Q: How does a nanobody grip a site on Vampirovibrio shikimate kinase where acidic and basic side chains sit among oily ones and glycine-rich loops?

A: It has to cover the oily surface while giving buried polar groups suitable partners. All structures and binding effects here are computed predictions, not laboratory measurements.

Q: The target is: MNPSAPDPKTLKPSRIYLTGFMGAGKSTIGKILAQRMGYRFYDTDHLVVKGFHKPMSAIFAENGEAAFRKAELMVLKELAQRHQVIISTGGGTLVRDETFQIARQSGQLIYLRAPVSDLYERVIFSPKDRPQVDVPEEEATFRAYFEQRRHYYEQADLTVDTVHRKPDDVVQEILRKLSLEALDHA

The starting nanobody, numbered sequentially along its chain, is: QVKLQESGGGLVQPGGSLRLSCASSVPDFERLTLGWYRQAPGKQRELVAGISSGGSANYADSVKGRFTISRDDAKNTVFLQMNSLTTEDTAVYYCNAYLITPYGAFRYWGQGTQVTVSS

The two are predicted to dock like this:
Amino acid sequence: MNPSAPDPKTLKPSRIYLTGFMGAGKSTIGKILAQRMGYRFYDTDHLVVKGFHKPMSAIFAENGEAAFRKAELMVLKELAQRHQVIISTGGGTLVRDETFQIARQSGQLIYLRAPVSDLYERVIFSPKDRPQVDVPEEEATFRAYFEQRRHYYEQADLTVDTVHRKPDDVVQEILRKLSLEALDHA
Amino acid sequence: QVKLQESGGGLVQPGGSLRLSCASSVPDFERLTLGWYRQAPGKQRELVAGISSGGSANYADSVKGRFTISRDDAKNTVFLQMNSLTTEDTAVYYCNAYLITPYGAFRYWGQGTQVTVSS
């Protein structure tokens, strides 16, 4: 082995993890990035849901958050062994020391950042049958949950702002920050 | 699998009262935002009352002053006290629970309980 070899994280990464809070667009950005790099795309939440054969809300209600997190860790360990992959993670995935270290030690972490108020609107506005209870505590709970996790997101290798931007422009900035602009021949 | 179970509906005369209950098996009940909705025949489902995890309550204008929502976190139960009922309160009443997590906002609905206000 060449003892002068560059840090593997300064070369073309074999694994890229997208982290950030819910509503940040991780799967949309991840799919486009994977296409541009010729990499495979995986979503950890989707793989956990597939393993349980029921939607996430049912997993939480019937099996509990601890069971979800255990399956999440197993999915992450499996994906950490794959090559040329873009991995979209949930907002609660890379916010514990064990999961964070797996991702940090096996690939490049990219935080997709947006203001928490924009994230709240994206998450809440969609459902038409949502109770429109005037509940200021709901947004405050969302913000508190974000603040409790923010320090993990901020330890990512790269941070890219997503608010009011087209997904293609976000991906182009990611490629530039990875020094991979030559891969974007289109 | 039923996660919210309503009870307490029935037939009542105008001016009467009913108390609806909703028992929850959804974990972490004290973190839930809870609500009551109703749907009359041929109408859209509408919010009746909601109560936050912190205990703040809101009401639809049509029931304000007549209905009271409350929660008992020790019993994992939300209540709707309905007073001064009119025939316009006739509907199926649904319990709703809403939980915000870093993974998403999760919603749970009960099966509903019929309230009929009739002479």

Each variant's swaps are in the nanobody, and it is compared with the parent, the best design so far. What does Arg31Gly + Thr101Asp do?

A: Arg31 in CDR1 grazes target Tyr145, and Thr101 in CDR3 grazes target Met22 and Tyr145. The variant is far less likely to bind, by the model. No reliable pose emerges, leaving the cause unclear.

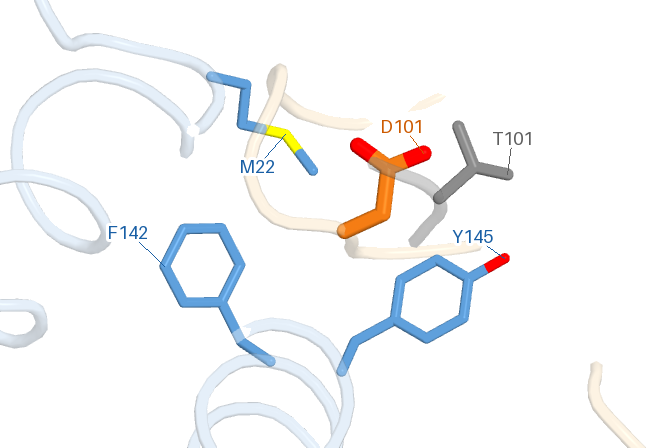
Thr101Asp on the parent's pose near target Met22, Phe142 and Tyr145, with the old side chain gray, the new orange and the target blue. In every panel, a dashed line is a polar contact in that particular model; only those that persist from model to model count as bonds in the text.

Q: What about Ala105Leu?

A: Ala105 in CDR3 just brushes target Val123. The variant ranks higher and becomes the parent. Leucine also only brushes Val123, so contacts don't explain the gain.

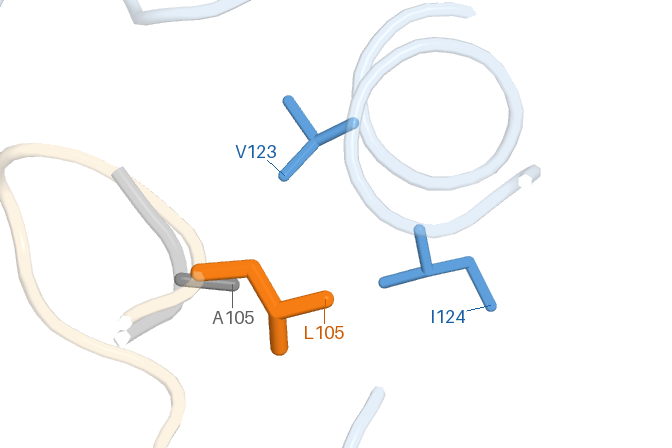
Ala105Leu beside target Val123 and Ile124.

Q: And Gly50Trp + Thr101Leu + Arg107His?

A: Gly50 in CDR2 lightly touches target Val133, Thr101 grazes target Met22 and Tyr145, and Arg107 in CDR3 skims target Ser57 and Asp129. Together the swaps are predicted to diminish binding greatly. The model finds no convincing placement, and no single swap can be blamed.

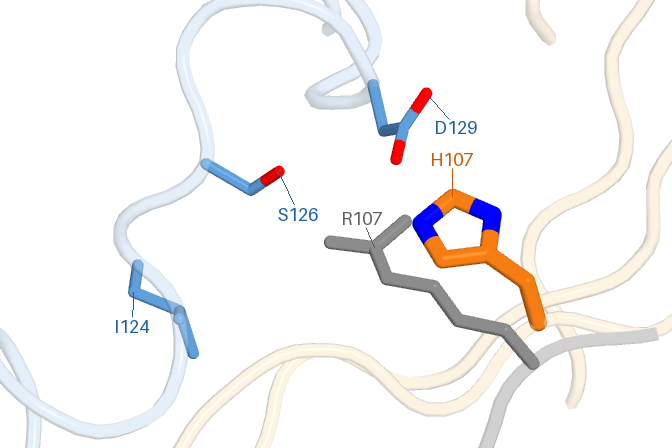
Arg107His on the parent's pose near target Ile124, Ser126 and Asp129.

Q: How does Pro27Tyr + Tyr103His fare?

A: Pro27 in CDR1 rests on target Ala61. Tyr103 in CDR3 fills a pocket lined by target Met56, Phe60 and Phe68, hydrogen-bonding to Arg69 and the Gly92 backbone. The variant is predicted to bind much more tightly and becomes the parent.

Tyr27 covers target Ala61 through Gly64 and forms a backbone hydrogen bond with Ala61, plausibly using the amide hydrogen that proline lacks. His103 keeps the pocket's hydrogen bonds and adds one to target Asp45, while framework Lys3 gains a salt bridge to target Glu62.

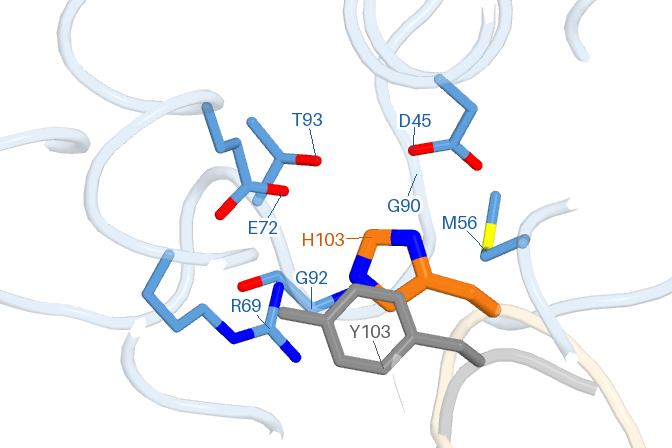
Tyr103His among target Asp45, Met56, Arg69, Glu72, Gly90, Gly92 and Thr93.

Q: What happens with Tyr98Asn + Leu99Phe + Pro102Arg?

A: In CDR3, Tyr98 hydrogen-bonds to target Glu138, Leu99 meets target Phe60, and Pro102 nestles against target Phe21, Gly91, Gly92, Tyr145 and Arg149. This variant ranks far lower. Phe99 keeps its contact, but Asn98 loses Glu138. Arg102 hydrogen-bonds to target Gln148 yet sits near Arg149, so repulsion may contribute.

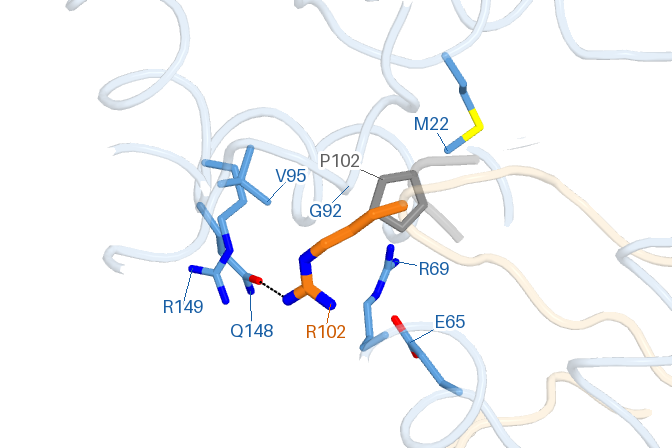
Pro102Arg near target Met22, Glu65, Arg69, Gly92, Val95, Gln148 and Arg149.

Q: And Tyr27Pro + Tyr98Leu?

A: Tyr27 holds the target's Ala61 loop region, and Tyr98 bonds to target Glu138. The model makes binding much less likely. The pose shifts, both hydrogen bonds vanish, and Lys3 loses its salt bridge. Proline's missing amide hydrogen is a plausible cause, though the swaps aren't separated.

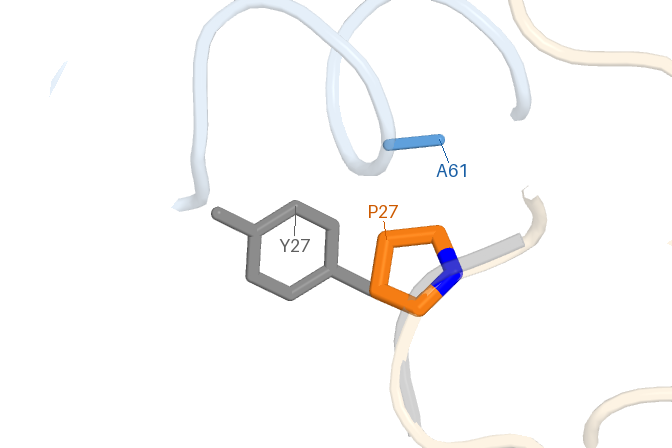
Tyr27Pro beside target Ala61, with the parent laid onto the new pose.

Q: What of Val26Ile + Pro102Asp + His103Tyr?

A: Val26 in CDR1 touches target Ala61, Pro102 lies against target Arg149 and its neighbors, and His103 bonds to target Asp45 and Arg69. The combination is predicted to boost binding and is carried forward.

Ile26 still touches Ala61. Asp102 forms salt bridges with target Arg69 and Arg149, probably outweighing repulsion from nearby Glu65. Tyr103 trades target Asp45 for a hydrogen bond to Glu72 and contact with Phe60.

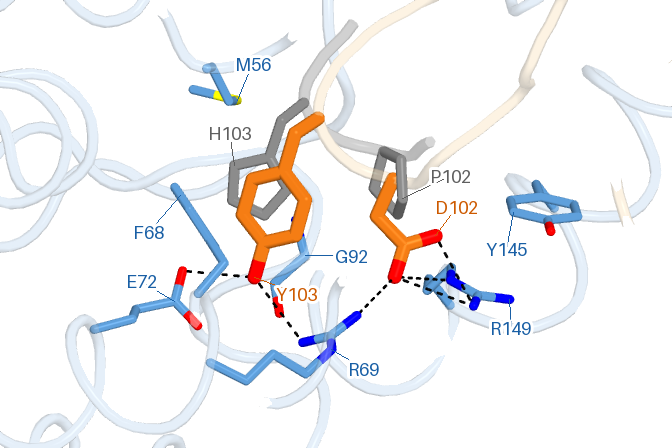
His103Tyr + Pro102Asp among target Met56, Phe68, Arg69, Glu72, Gly92, Tyr145 and Arg149.

Q: How about Ile26Tyr + Tyr103Asn?

A: Ile26 leans on target Ala61, and Tyr103 fills the pocket. Predicted binding is much weaker. Tyr26 adds contact with target Phe60, but Lys3 loses its salt bridge. Asn103 bonds to target Asp45 and Arg69 while losing Phe60, Glu72 and the glycines, suggesting it is too small.

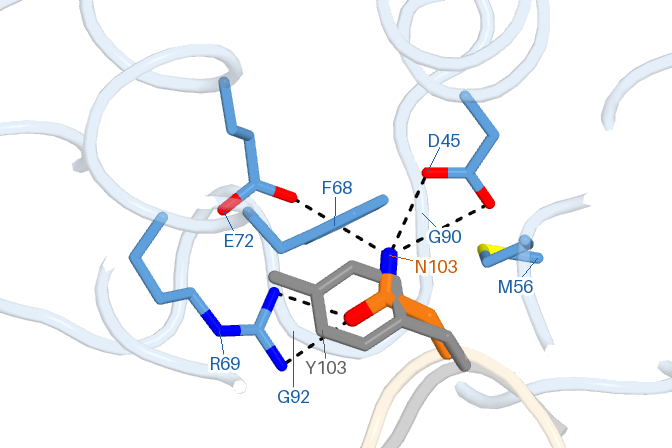
Tyr103Asn among target Asp45, Met56, Phe68, Arg69, Glu72, Gly90 and Gly92.

Q: And Asp28Leu + Gly104Ile?

A: Asp28 in CDR1 grazes target Glu65, and Gly104 in CDR3 grazes target Met22. The variant is far less likely to bind, by the model, and has no dependable pose. CDR3 may need glycine's small size or flexibility, but that is conjecture.

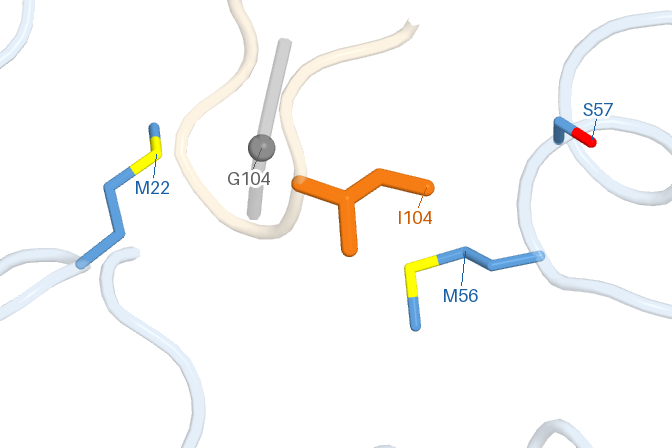
Gly104Ile near target Met22, Met56 and Ser57.

Q: What does Tyr103His do alone?

A: Tyr103 bonds to target Arg69, Glu72 and the Gly92 backbone. The variant ranks about level, so the parent stays. Histidine keeps those bonds, adds target Asp45 and loses Phe60. Either polar ring seems to suit the pocket, hinting that the earlier gain from Pro27Tyr + Tyr103His owes more to position 27.

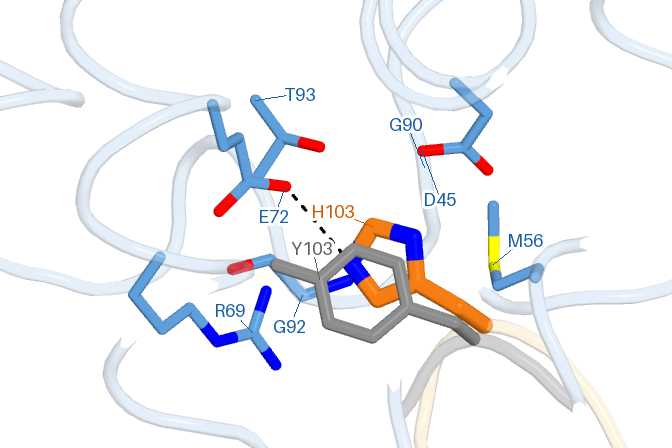
Tyr103His among target Asp45, Met56, Arg69, Glu72, Gly90, Gly92 and Thr93.

Q: What about Tyr27Ser + Tyr108Asn?

A: Tyr27 covers target Glu62 through Gly64. Tyr108 in CDR3 lies on target Ser57 and Ala61, bonding to the Ser57 backbone. The pair is predicted to diminish binding sharply. Ser27 keeps the backbone bond to Ala61 but loses the packing, and Asn108 makes no lasting contact. Lost aromatic surface probably matters.

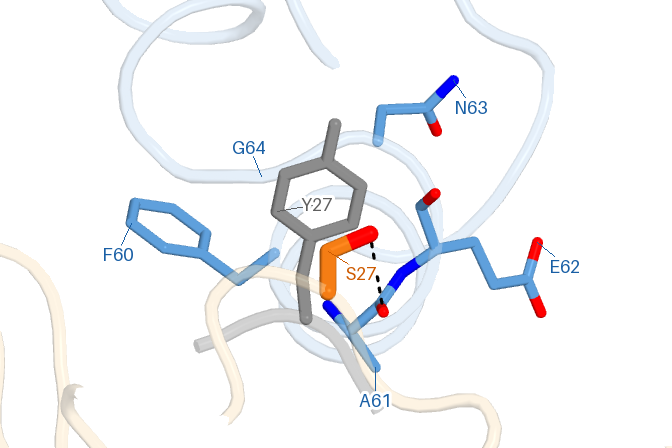
Tyr27Ser beside target Phe60, Ala61, Glu62, Asn63 and Gly64.

Q: And Arg31Tyr?

A: In this parent, Arg31 forms a salt bridge with target Glu65. The variant is predicted to bind more weakly. Tyrosine finds no stable partner, so the lost charge pair is the likely reason.

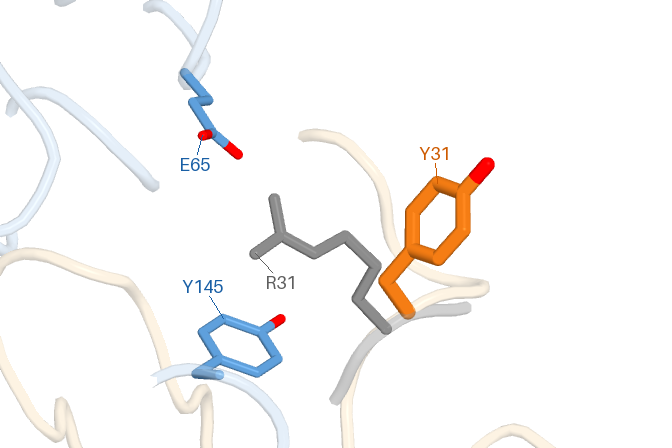
Arg31Tyr near target Glu65 and Tyr145.

Q: How does Asp102Asn fare?

A: Asp102 bridges target Arg69 and Arg149. The variant ranks lower. Asparagine keeps only a hydrogen bond to Arg149 from those pairings, and the nanobody's Tyr103 also loses Arg69. Since the two side chains are similar in size, the negative charge appears to count.

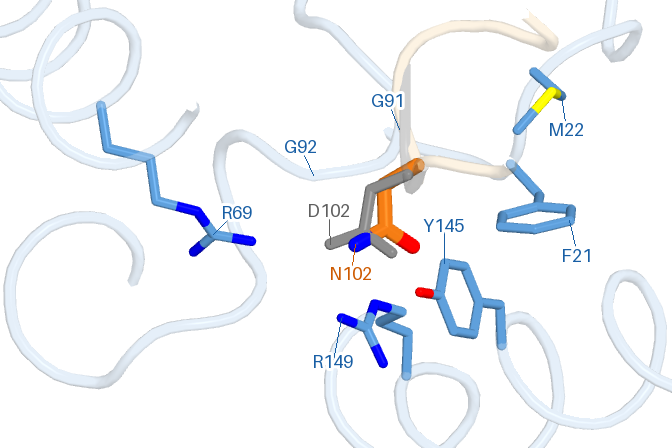
Asp102Asn near target Phe21, Met22, Arg69, Gly91, Gly92, Tyr145 and Arg149.

Q: What happens with Tyr103Lys + Tyr108Ser?

A: Tyr103 occupies the pocket, and Tyr108 holds target Ser57 and Ala61. Binding becomes far less likely, by the model. Lys103 forms salt bridges with target Asp45 and Glu72 but crowds the positive Arg69, while Ser108 loses steady contact. Either change could outweigh the new bridges.

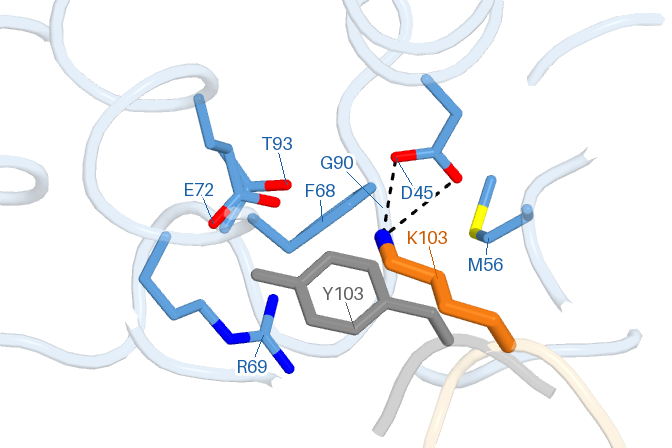
Tyr103Lys among target Asp45, Met56, Phe68, Arg69, Glu72, Gly90 and Thr93.

Q: And Gly50Asn + Asn58Thr + Tyr98Leu?

A: Gly50 and Asn58 in CDR2 have no consistent contacts, while Tyr98 bonds to target Glu138. The variant is predicted to bind more tightly and becomes the parent. Asn50 and Thr58 both meet target Pro136, and Leu98 lies against target Val135 and Glu138. Broader coverage of this loop may offset the lost hydrogen bond. Leu98 also appears in a weaker variant with Pro27, so context seems to matter.

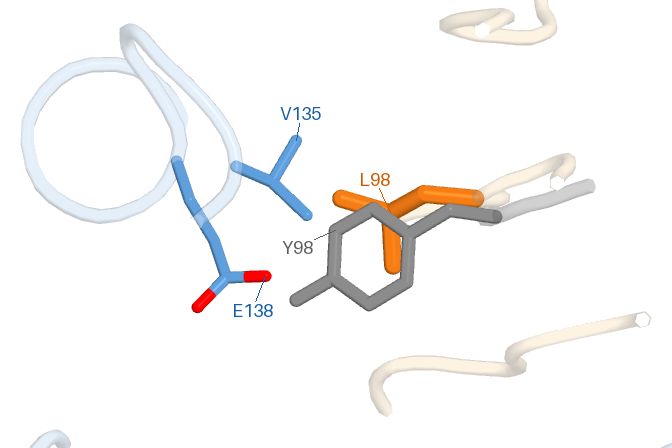
Tyr98Leu beside target Val135 and Glu138.

Q: Which design is best overall?

A: This one, which ranks far above the start and has a confidently predicted interface. It carries Val26Ile + Pro27Tyr + Gly50Asn + Asn58Thr + Tyr98Leu + Pro102Asp + Ala105Leu.

Its sequence is: QVKLQESGGGLVQPGGSLRLSCASSIYDFERLTLGWYRQAPGKQRELVANISSGGSATYADSVKGRFTISRDDAKNTVFLQMNSLTTEDTAVYYCNALLITDYGLFRYWGQGTQVTVSS

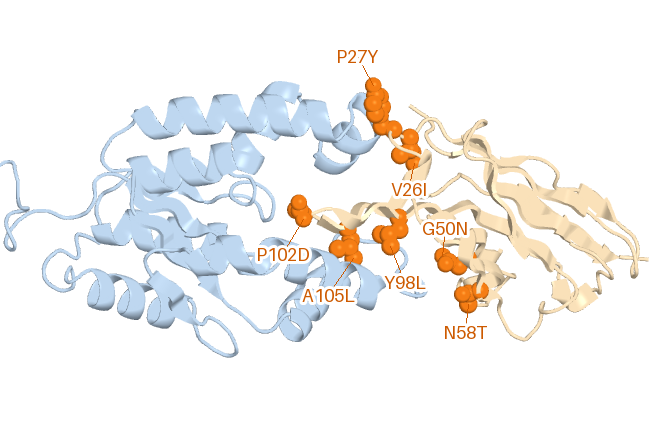
The final complex, with the target pale blue, the nanobody pale orange and side chains that differ from the start as orange spheres.

Q: What does this target want from a binder?

A: The predictions favor a polar ring, tyrosine or histidine, at nanobody position 103, in the pocket around target Met56, Phe68, Arg69 and Glu72. They favor aspartate at 102, between target Arg69 and Arg149, and arginine at 31, facing target Glu65.

With less certainty, because these swaps come in groups, they favor tyrosines at 27 and 108 along target Ser57 to Gly64, and modest side chains at 50, 58 and 98 against target Val135 and Pro136. Leucine beats alanine at 105.

They disfavor removing the charge at 31 or 102. Variants with a positive charge at 102 or 103, asparagine at 103, proline at 27, small replacements for those tyrosines, or bulk at 104 also rank poorly, though always alongside other swaps.